Nanobody substitutions against a DUF6894 domain

A methionine on a helix, with leucines and an isoleucine on nearby strands, marks this site on a DUF6894 domain-containing protein from Aureimonas. The structures are computed, and each change in binding is a model's judgment of the variant's interface rather than a measurement.

Target: MRYFLHLIQTYETVRDPEGSVHPNLADARGEAVDAARQMMSGAVRGGWDISDWAIEIADEHGVILDRLPFSSTLRPAERAASSPSPDADREVAAETNR

Starting nanobody: QVQLVETGGGLVQPGGSLRLSCTASGFLYTFLDRTWYRQAPGKQRELVAVINPDGSNTNYTDSVRGRFTISRDNTKNMVYLQMNSLKPEDTAVYYCNVFNRNSWGQGTQVTVSS

Predicted complex (target, then binder):
């Protein structure tokens, strides 16, 4: 199915002009989660907090199927045995920029 | 569905040039840092270049700095890698991606040989 992933910024909405094909809503939501986390990672390195942004997932008829606040993609800060995500590739790029 | 597709590879002589293209399916990729990686036979995949969302900041691994240029056209959702002064050491499969995404395309083969 075709889904539209609109970016809801603080003062404006940037609408998805073409949409993208996903097998189901869960797959489209997974792309939105990954994108939100990547945008926040980049913004934090520049000193910006964009956690009040959201992605709004709509169908081809404009029906809103889900709304994903950026902050909802972050896990609470706690000490756990689980999975810090490695950003080693991003560090290499930053280190080699003179 | 294939979200990031690499094209533009080929066989070139040392000192030659190639321009690789990355076609993205998905509007949100225009808001992300975009990357090129390469993997030579028997070696680990390595980061080659990165470009931020508006194109104002780029970075490169040392072995390609000054020879390769990453660029993007957000109106077409495209990312490019201009490769100049190619060397046999640049022979690899080249992939485009974004950070922390563990899904890879088929890549595009670049072969530099006399």

Numbering is sequential along each chain, not an antibody scheme. All substitutions are in the binder.

1. In CDR1, Phe31 rests against target Leu7, Val14 and Met39, and Leu32 against target Ala35, Gln38 and Met39. How should the F31T, L32Y variant rank against the starting design in predicted binding? Far below it, with no reliable placement. Threonine may underfill the hydrophobic patch, or tyrosine may crowd the helix.

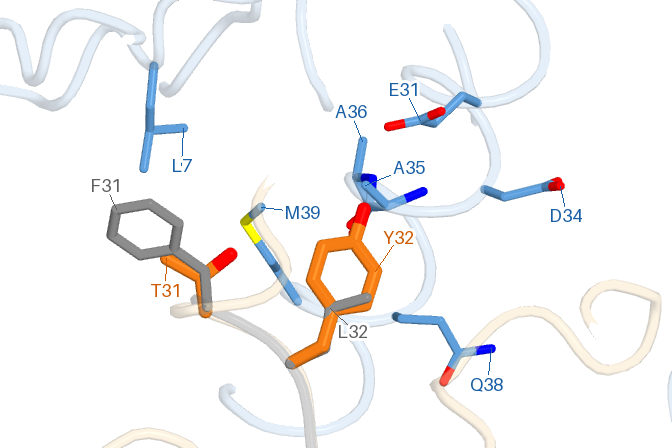
F31T and L32Y near target Leu7, Ala35 and Met39, with old side chains gray, new ones orange and target residues blue. Throughout, dashed lines are the polar contacts of just the one model drawn; the text counts only contacts that most of the models share.

2. CDR1's Leu28 nestles among target Leu5, Ala35, Met39 and Ile55, while Asp33 has no lasting contact. What do L28I and D33Q do to predicted affinity? It falls sharply, and the model cannot settle on a complex. Isoleucine branches closer to the backbone and may fit this pocket poorly, though D33Q could contribute.

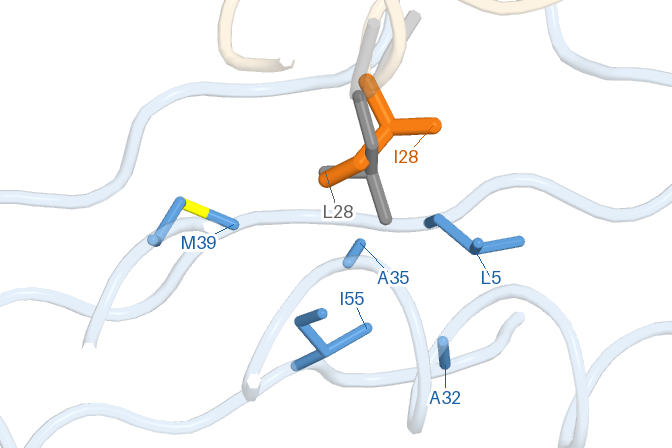
L28I among target Leu5, Ala35, Met39 and Ile55.

3. Binder Gly26 grazes target Ser20 and Glu31, Phe27 lies along the target loop from Val14 to Pro17, and CDR2's Asn57 holds no contact. Is the G26A, F27L, N57Q variant predicted to bind more tightly or more loosely? Much more loosely, without a dependable pose. CDR1 may lose needed flexibility or packing, but the three effects cannot be separated.

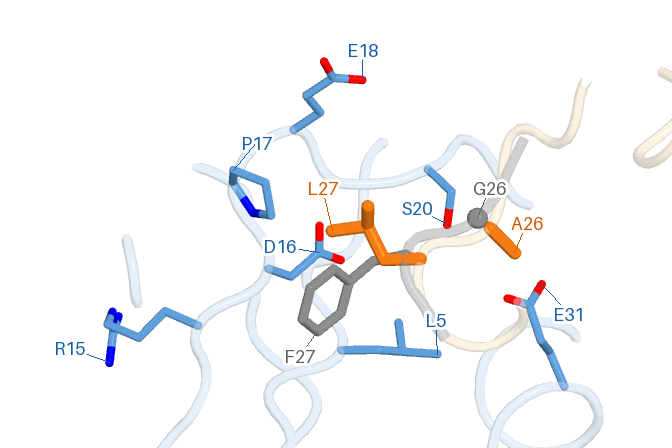
G26A and F27L near target Asp16, Pro17 and Ser20.

4. CDR3's Phe99 makes a backbone hydrogen bond to target Gln38, while binder Asp33 and Val50 lack stable contacts. Do D33P, V50I and F99L reduce predicted affinity? Yes, greatly, and the placement becomes uncertain. Leucine could keep a backbone bond, so the cause may be structural, such as proline distorting the end of CDR1.

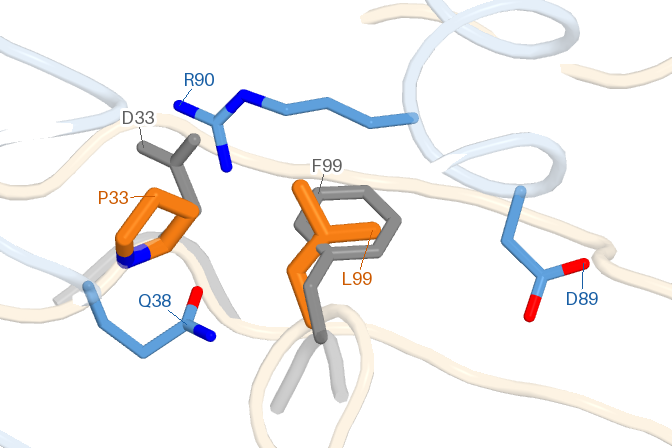
D33P and F99L, with target Gln38.

5. Binder Phe31 touches target Leu7, Val14 and Met39. True or false: F31Y strengthens predicted binding. True, by a wide margin, and it becomes the running best. The binder shifts, and Tyr31 keeps Leu7 and Met39 but leaves Val14. Binder Phe27 loses target Arg15, and Leu32 loses target Gln38. The ring probably preserves the main packing, but these contacts do not explain the gain.

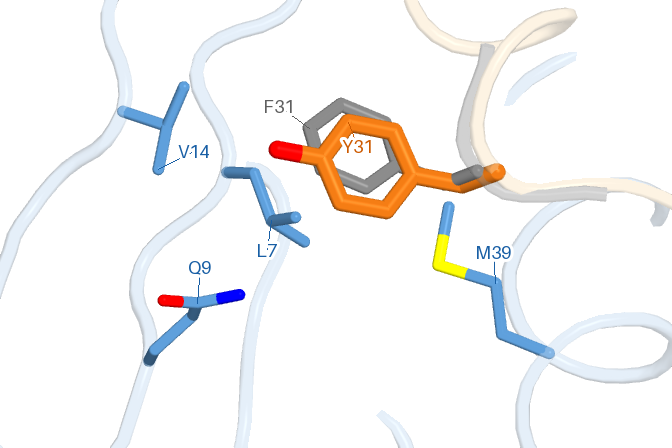
F31Y beside target Leu7, Gln9, Val14 and Met39.

6. Binder Phe27 now meets target Val14, Asp16 and Pro17, Tyr29 brushes target Glu31, and Tyr31 covers target Leu7 and Met39. Where should F27I, Y29F and Y31G together rank in predicted binding? Far below the running best, with no trustworthy pose. Removing the entire side chain at 31 is the likeliest cause.

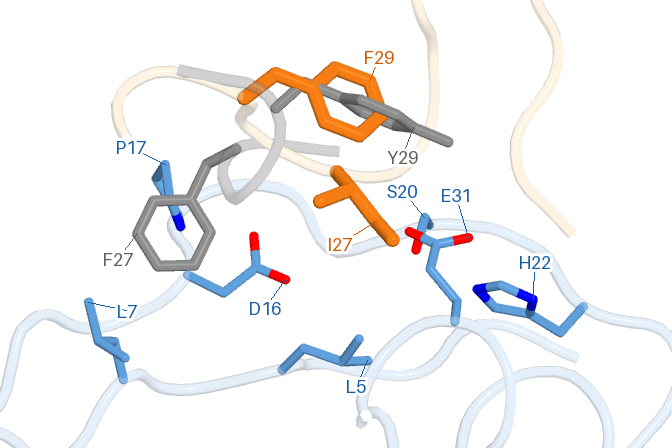
F27I and Y29F near target Asp16, Pro17 and Glu31.

7. Binder Tyr31 contacts target Leu7 and Met39, Leu32 contacts target Ala35 and Met39, and Asp33 now forms a salt bridge with target Arg45. How do Y31M, L32F and D33Q affect predicted affinity? It drops steeply, and no clear complex emerges. Losing a ring, adding bulk against the helix and removing a charge could each matter.

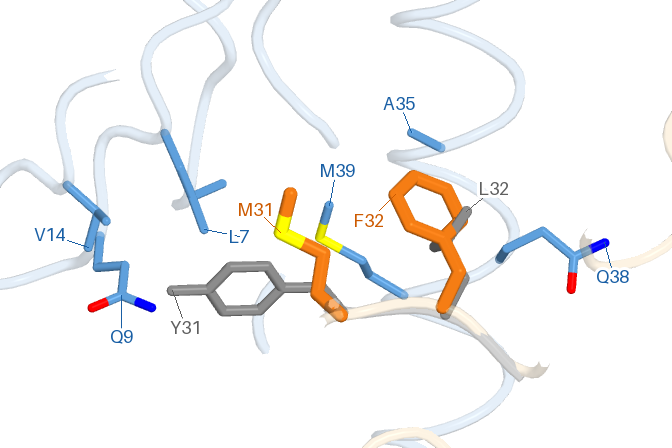
Y31M and L32F near target Leu7, Ala35 and Met39.

8. Binder Tyr29 only skims target Glu31, and CDR3's Arg101 has no regular partner. Is the Y29A, R101Y variant a tighter or looser binder in the model? Much looser. The pose moves and Ala29 loses contact. Tyr101 lies against target Glu31 and Asp34 and hydrogen-bonds to the Ala35 backbone, while binder Phe27 regains target Arg15. The added contacts do not account for the decline; Tyr29 may matter more than its light touch suggests.

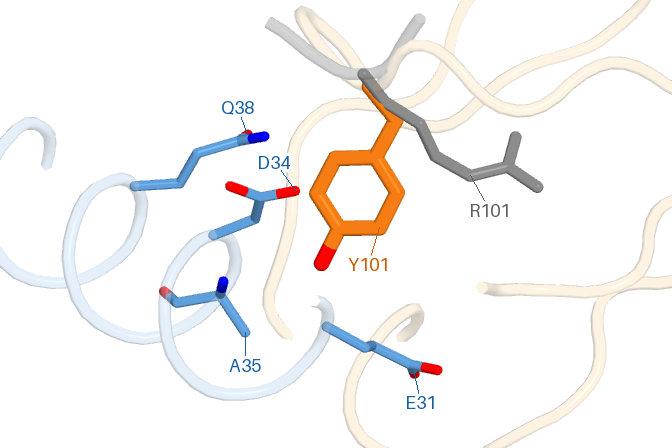
R101Y beside target Glu31, Asp34 and Ala35.

9. Binder Leu28 sits among target Leu5, Ala35, Met39 and Ile55, with Tyr29 at the edge of target Glu31. Do L28F and Y29Q lower predicted affinity? Yes, heavily, leaving the docking unresolved. Phenylalanine may overfill the pocket, although losing the ring at 29 is another candidate.

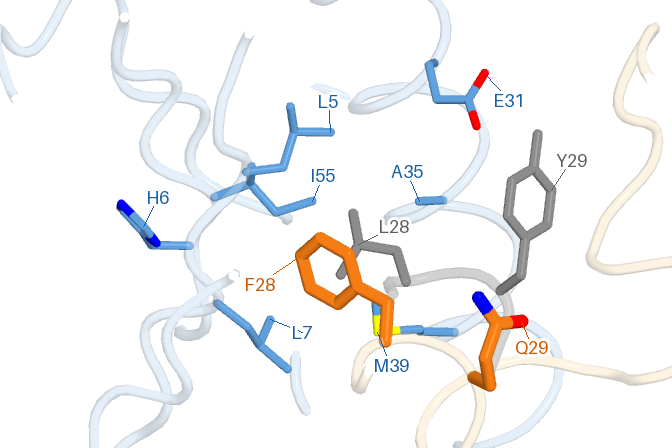
L28F and Y29Q near target Leu5, Glu31, Met39 and Ile55.

10. Binder Asp33 pairs with target Arg45, and CDR3's Val98 has no persistent contact. True or false: D33E with V98T strengthens predicted binding. True, and both join Tyr31 in the running best. In a shifted pose, Glu33 keeps the salt bridge, Thr98 hydrogen-bonds to target Gln38, and binder Leu32 regains that glutamine. Threonine adds a hydroxyl within a valine-like shape, a plausible benefit, though neither substitution is tested alone.

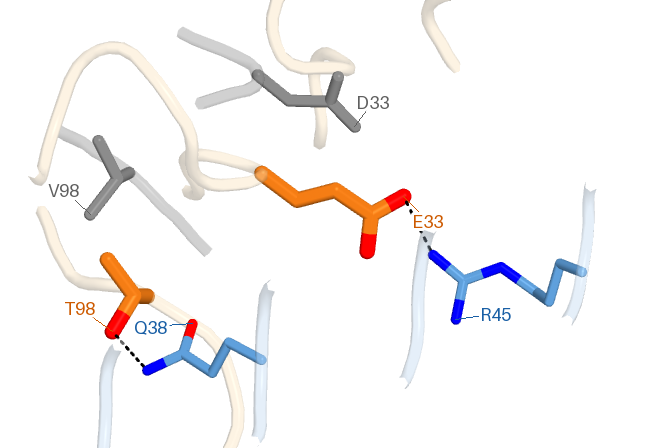
D33E and V98T with target Gln38 and Arg45.

11. Binder Phe27 touches target Val14, Asp16 and Pro17, Tyr31 touches target Leu7 and Met39, and Arg101 now forms a salt bridge with target Glu31. How should the F27L, Y31F, R101Y variant rank in predicted binding? Above the running best, so all three carry forward. Leu27 gives up Pro17 but adds a backbone hydrogen bond to Asp16, Phe31 recovers Val14, and Tyr101 holds no contact. Binder Asn100 gains target Asp34, while Leu28 loses Met39. A closer fit to the target loop may outweigh the lost salt bridge. F27L and R101Y are evidently tolerated here, which turns suspicion toward their companions in rounds 3 and 8.

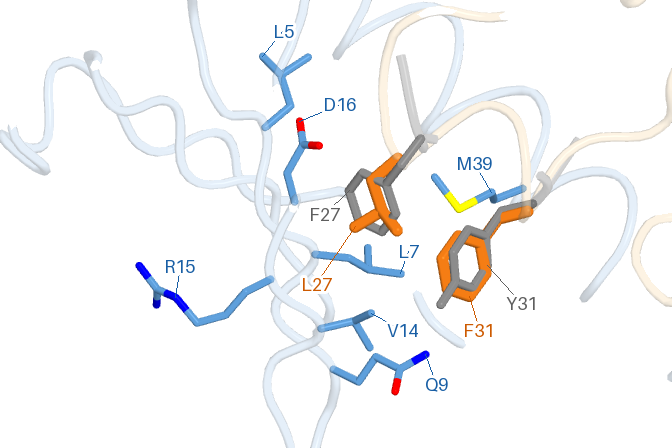
F27L and Y31F near target Leu7, Val14, Asp16 and Met39.

12. Binder Thr98 hydrogen-bonds to target Gln38, and Asn100 leans on target Asp34. What is the predicted effect of T98Q and N100K on affinity? A large decrease, with no credible pose. Lysine might seem suited to an aspartate, but both new side chains are longer and may not fit beside the helix.

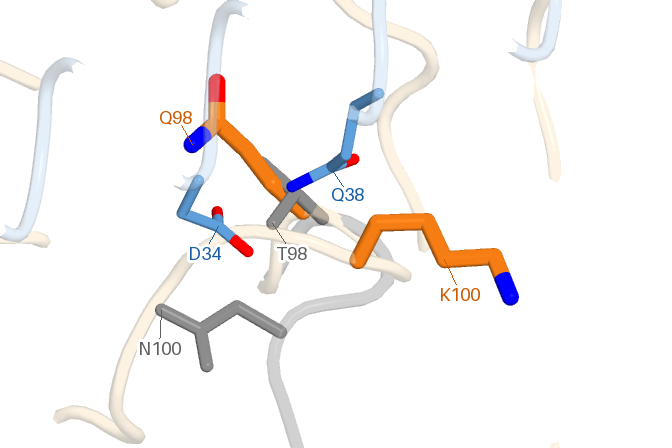
T98Q and N100K beside target Asp34 and Gln38.

13. Binder Leu28 contacts target Leu5, Ala35 and Ile55, and Phe31 contacts target Leu7, Val14 and Met39. Do L28V and F31W make for tighter or looser predicted binding? Far looser, and the model finds no firm placement. Valine may fall short in its pocket, or tryptophan may be too broad.

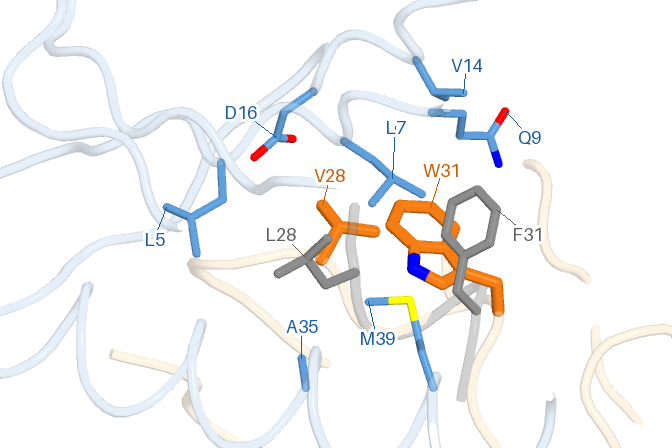
L28V and F31W near target Leu5, Leu7, Val14 and Met39.

14. Binder Phe31 spans target Leu7, Val14 and Met39. Does F31M reduce predicted affinity? Yes, severely, and the pose becomes unreliable. Methionine is also hydrophobic, so this single substitution suggests that the patch needs the flat, rigid surface of a ring.

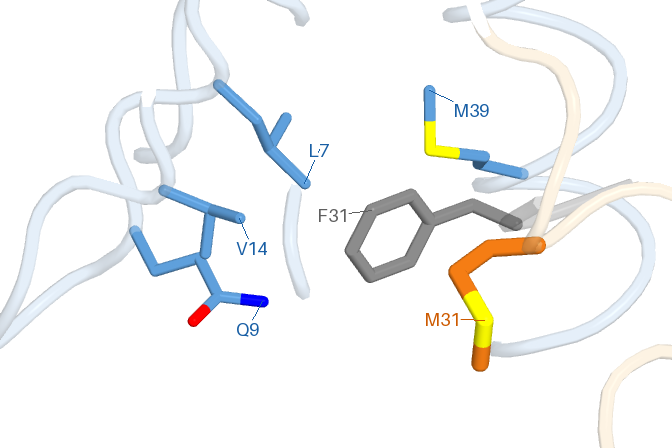
F31M beside target Leu7, Val14 and Met39.

15. Binder Leu27 touches target Val14 and Asp16, with a backbone hydrogen bond to the latter, and Leu32 meets target Ala35, Gln38 and Met39. True or false: L27R with L32F strengthens predicted binding. False; it weakens greatly, with no convincing complex. Arginine may suit Val14 poorly despite the neighboring acid, and a ring at 32 may again crowd the helix.

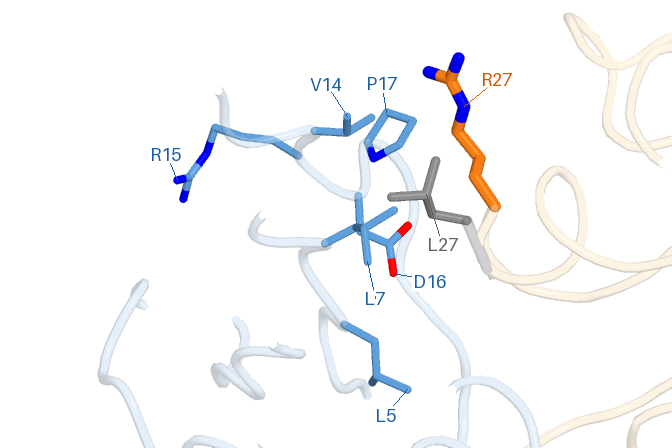
L27R near target Val14, Arg15 and Asp16.

16. Binder Gly26 lightly touches target Asp16, Gly19 and Ser20. Where should G26P rank in predicted binding? Far below the running best, lacking a secure pose. Together with the alanine variant in round 3, this suggests that CDR1 needs glycine's small size or backbone freedom here.

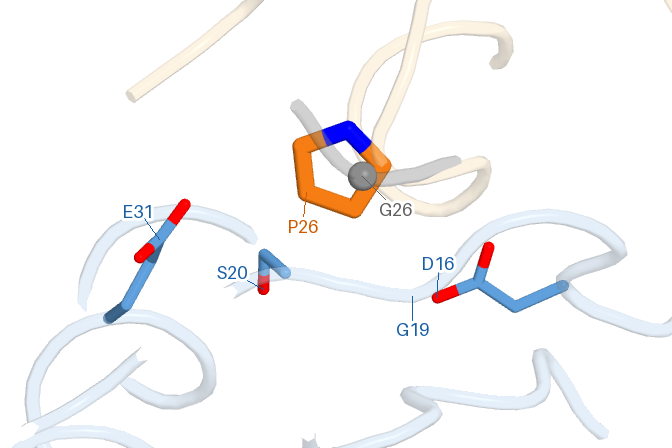
G26P near target Asp16, Gly19 and Ser20.

The overall best comes from round 11 and carries F27L, D33E, V98T and R101Y, with position 31 back to phenylalanine. It is predicted to bind far better than the start, with a confidently modelled interface.

Final nanobody: QVQLVETGGGLVQPGGSLRLSCTASGLLYTFLERTWYRQAPGKQRELVAVINPDGSNTNYTDSVRGRFTISRDNTKNMVYLQMNSLKPEDTAVYYCNTFNYNSWGQGTQVTVSS

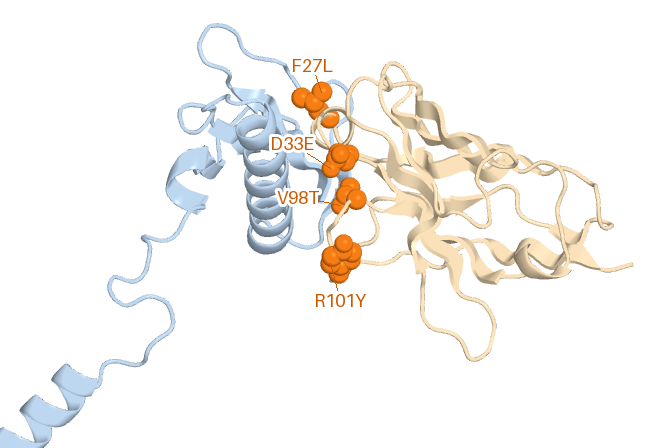
The final complex, with the target pale blue, the binder pale orange and side chains that differ from the start as orange spheres.

The predictions favor a hydrophobic core supplied by CDR1: Leu28 against target Leu5, Ala35 and Ile55, phenylalanine or tyrosine at 31 over target Leu7 and Met39, and Leu32 on the helix. Beside these, they favor flexible Gly26, leucine or phenylalanine at 27 along the target loop, and Tyr29, which ends up hydrogen-bonded to target Glu31. An acid at 33 is retained throughout, although its salt bridge is not among the final contacts.

Polar groups complete the interface. Binder Thr98 and the Phe99 backbone hydrogen-bond to target Gln38, Asn100 meets target Asp34, and framework Gln1 and Gln3 reach target Val21 to Pro23.

The predictions most directly disfavor proline at 26 and methionine at 31. On the weaker evidence of combined substitutions, they also disfavor reshaping Leu28, rings at 32, replacing Tyr29, very small or very large residues at 31, and longer side chains at 98 and 100.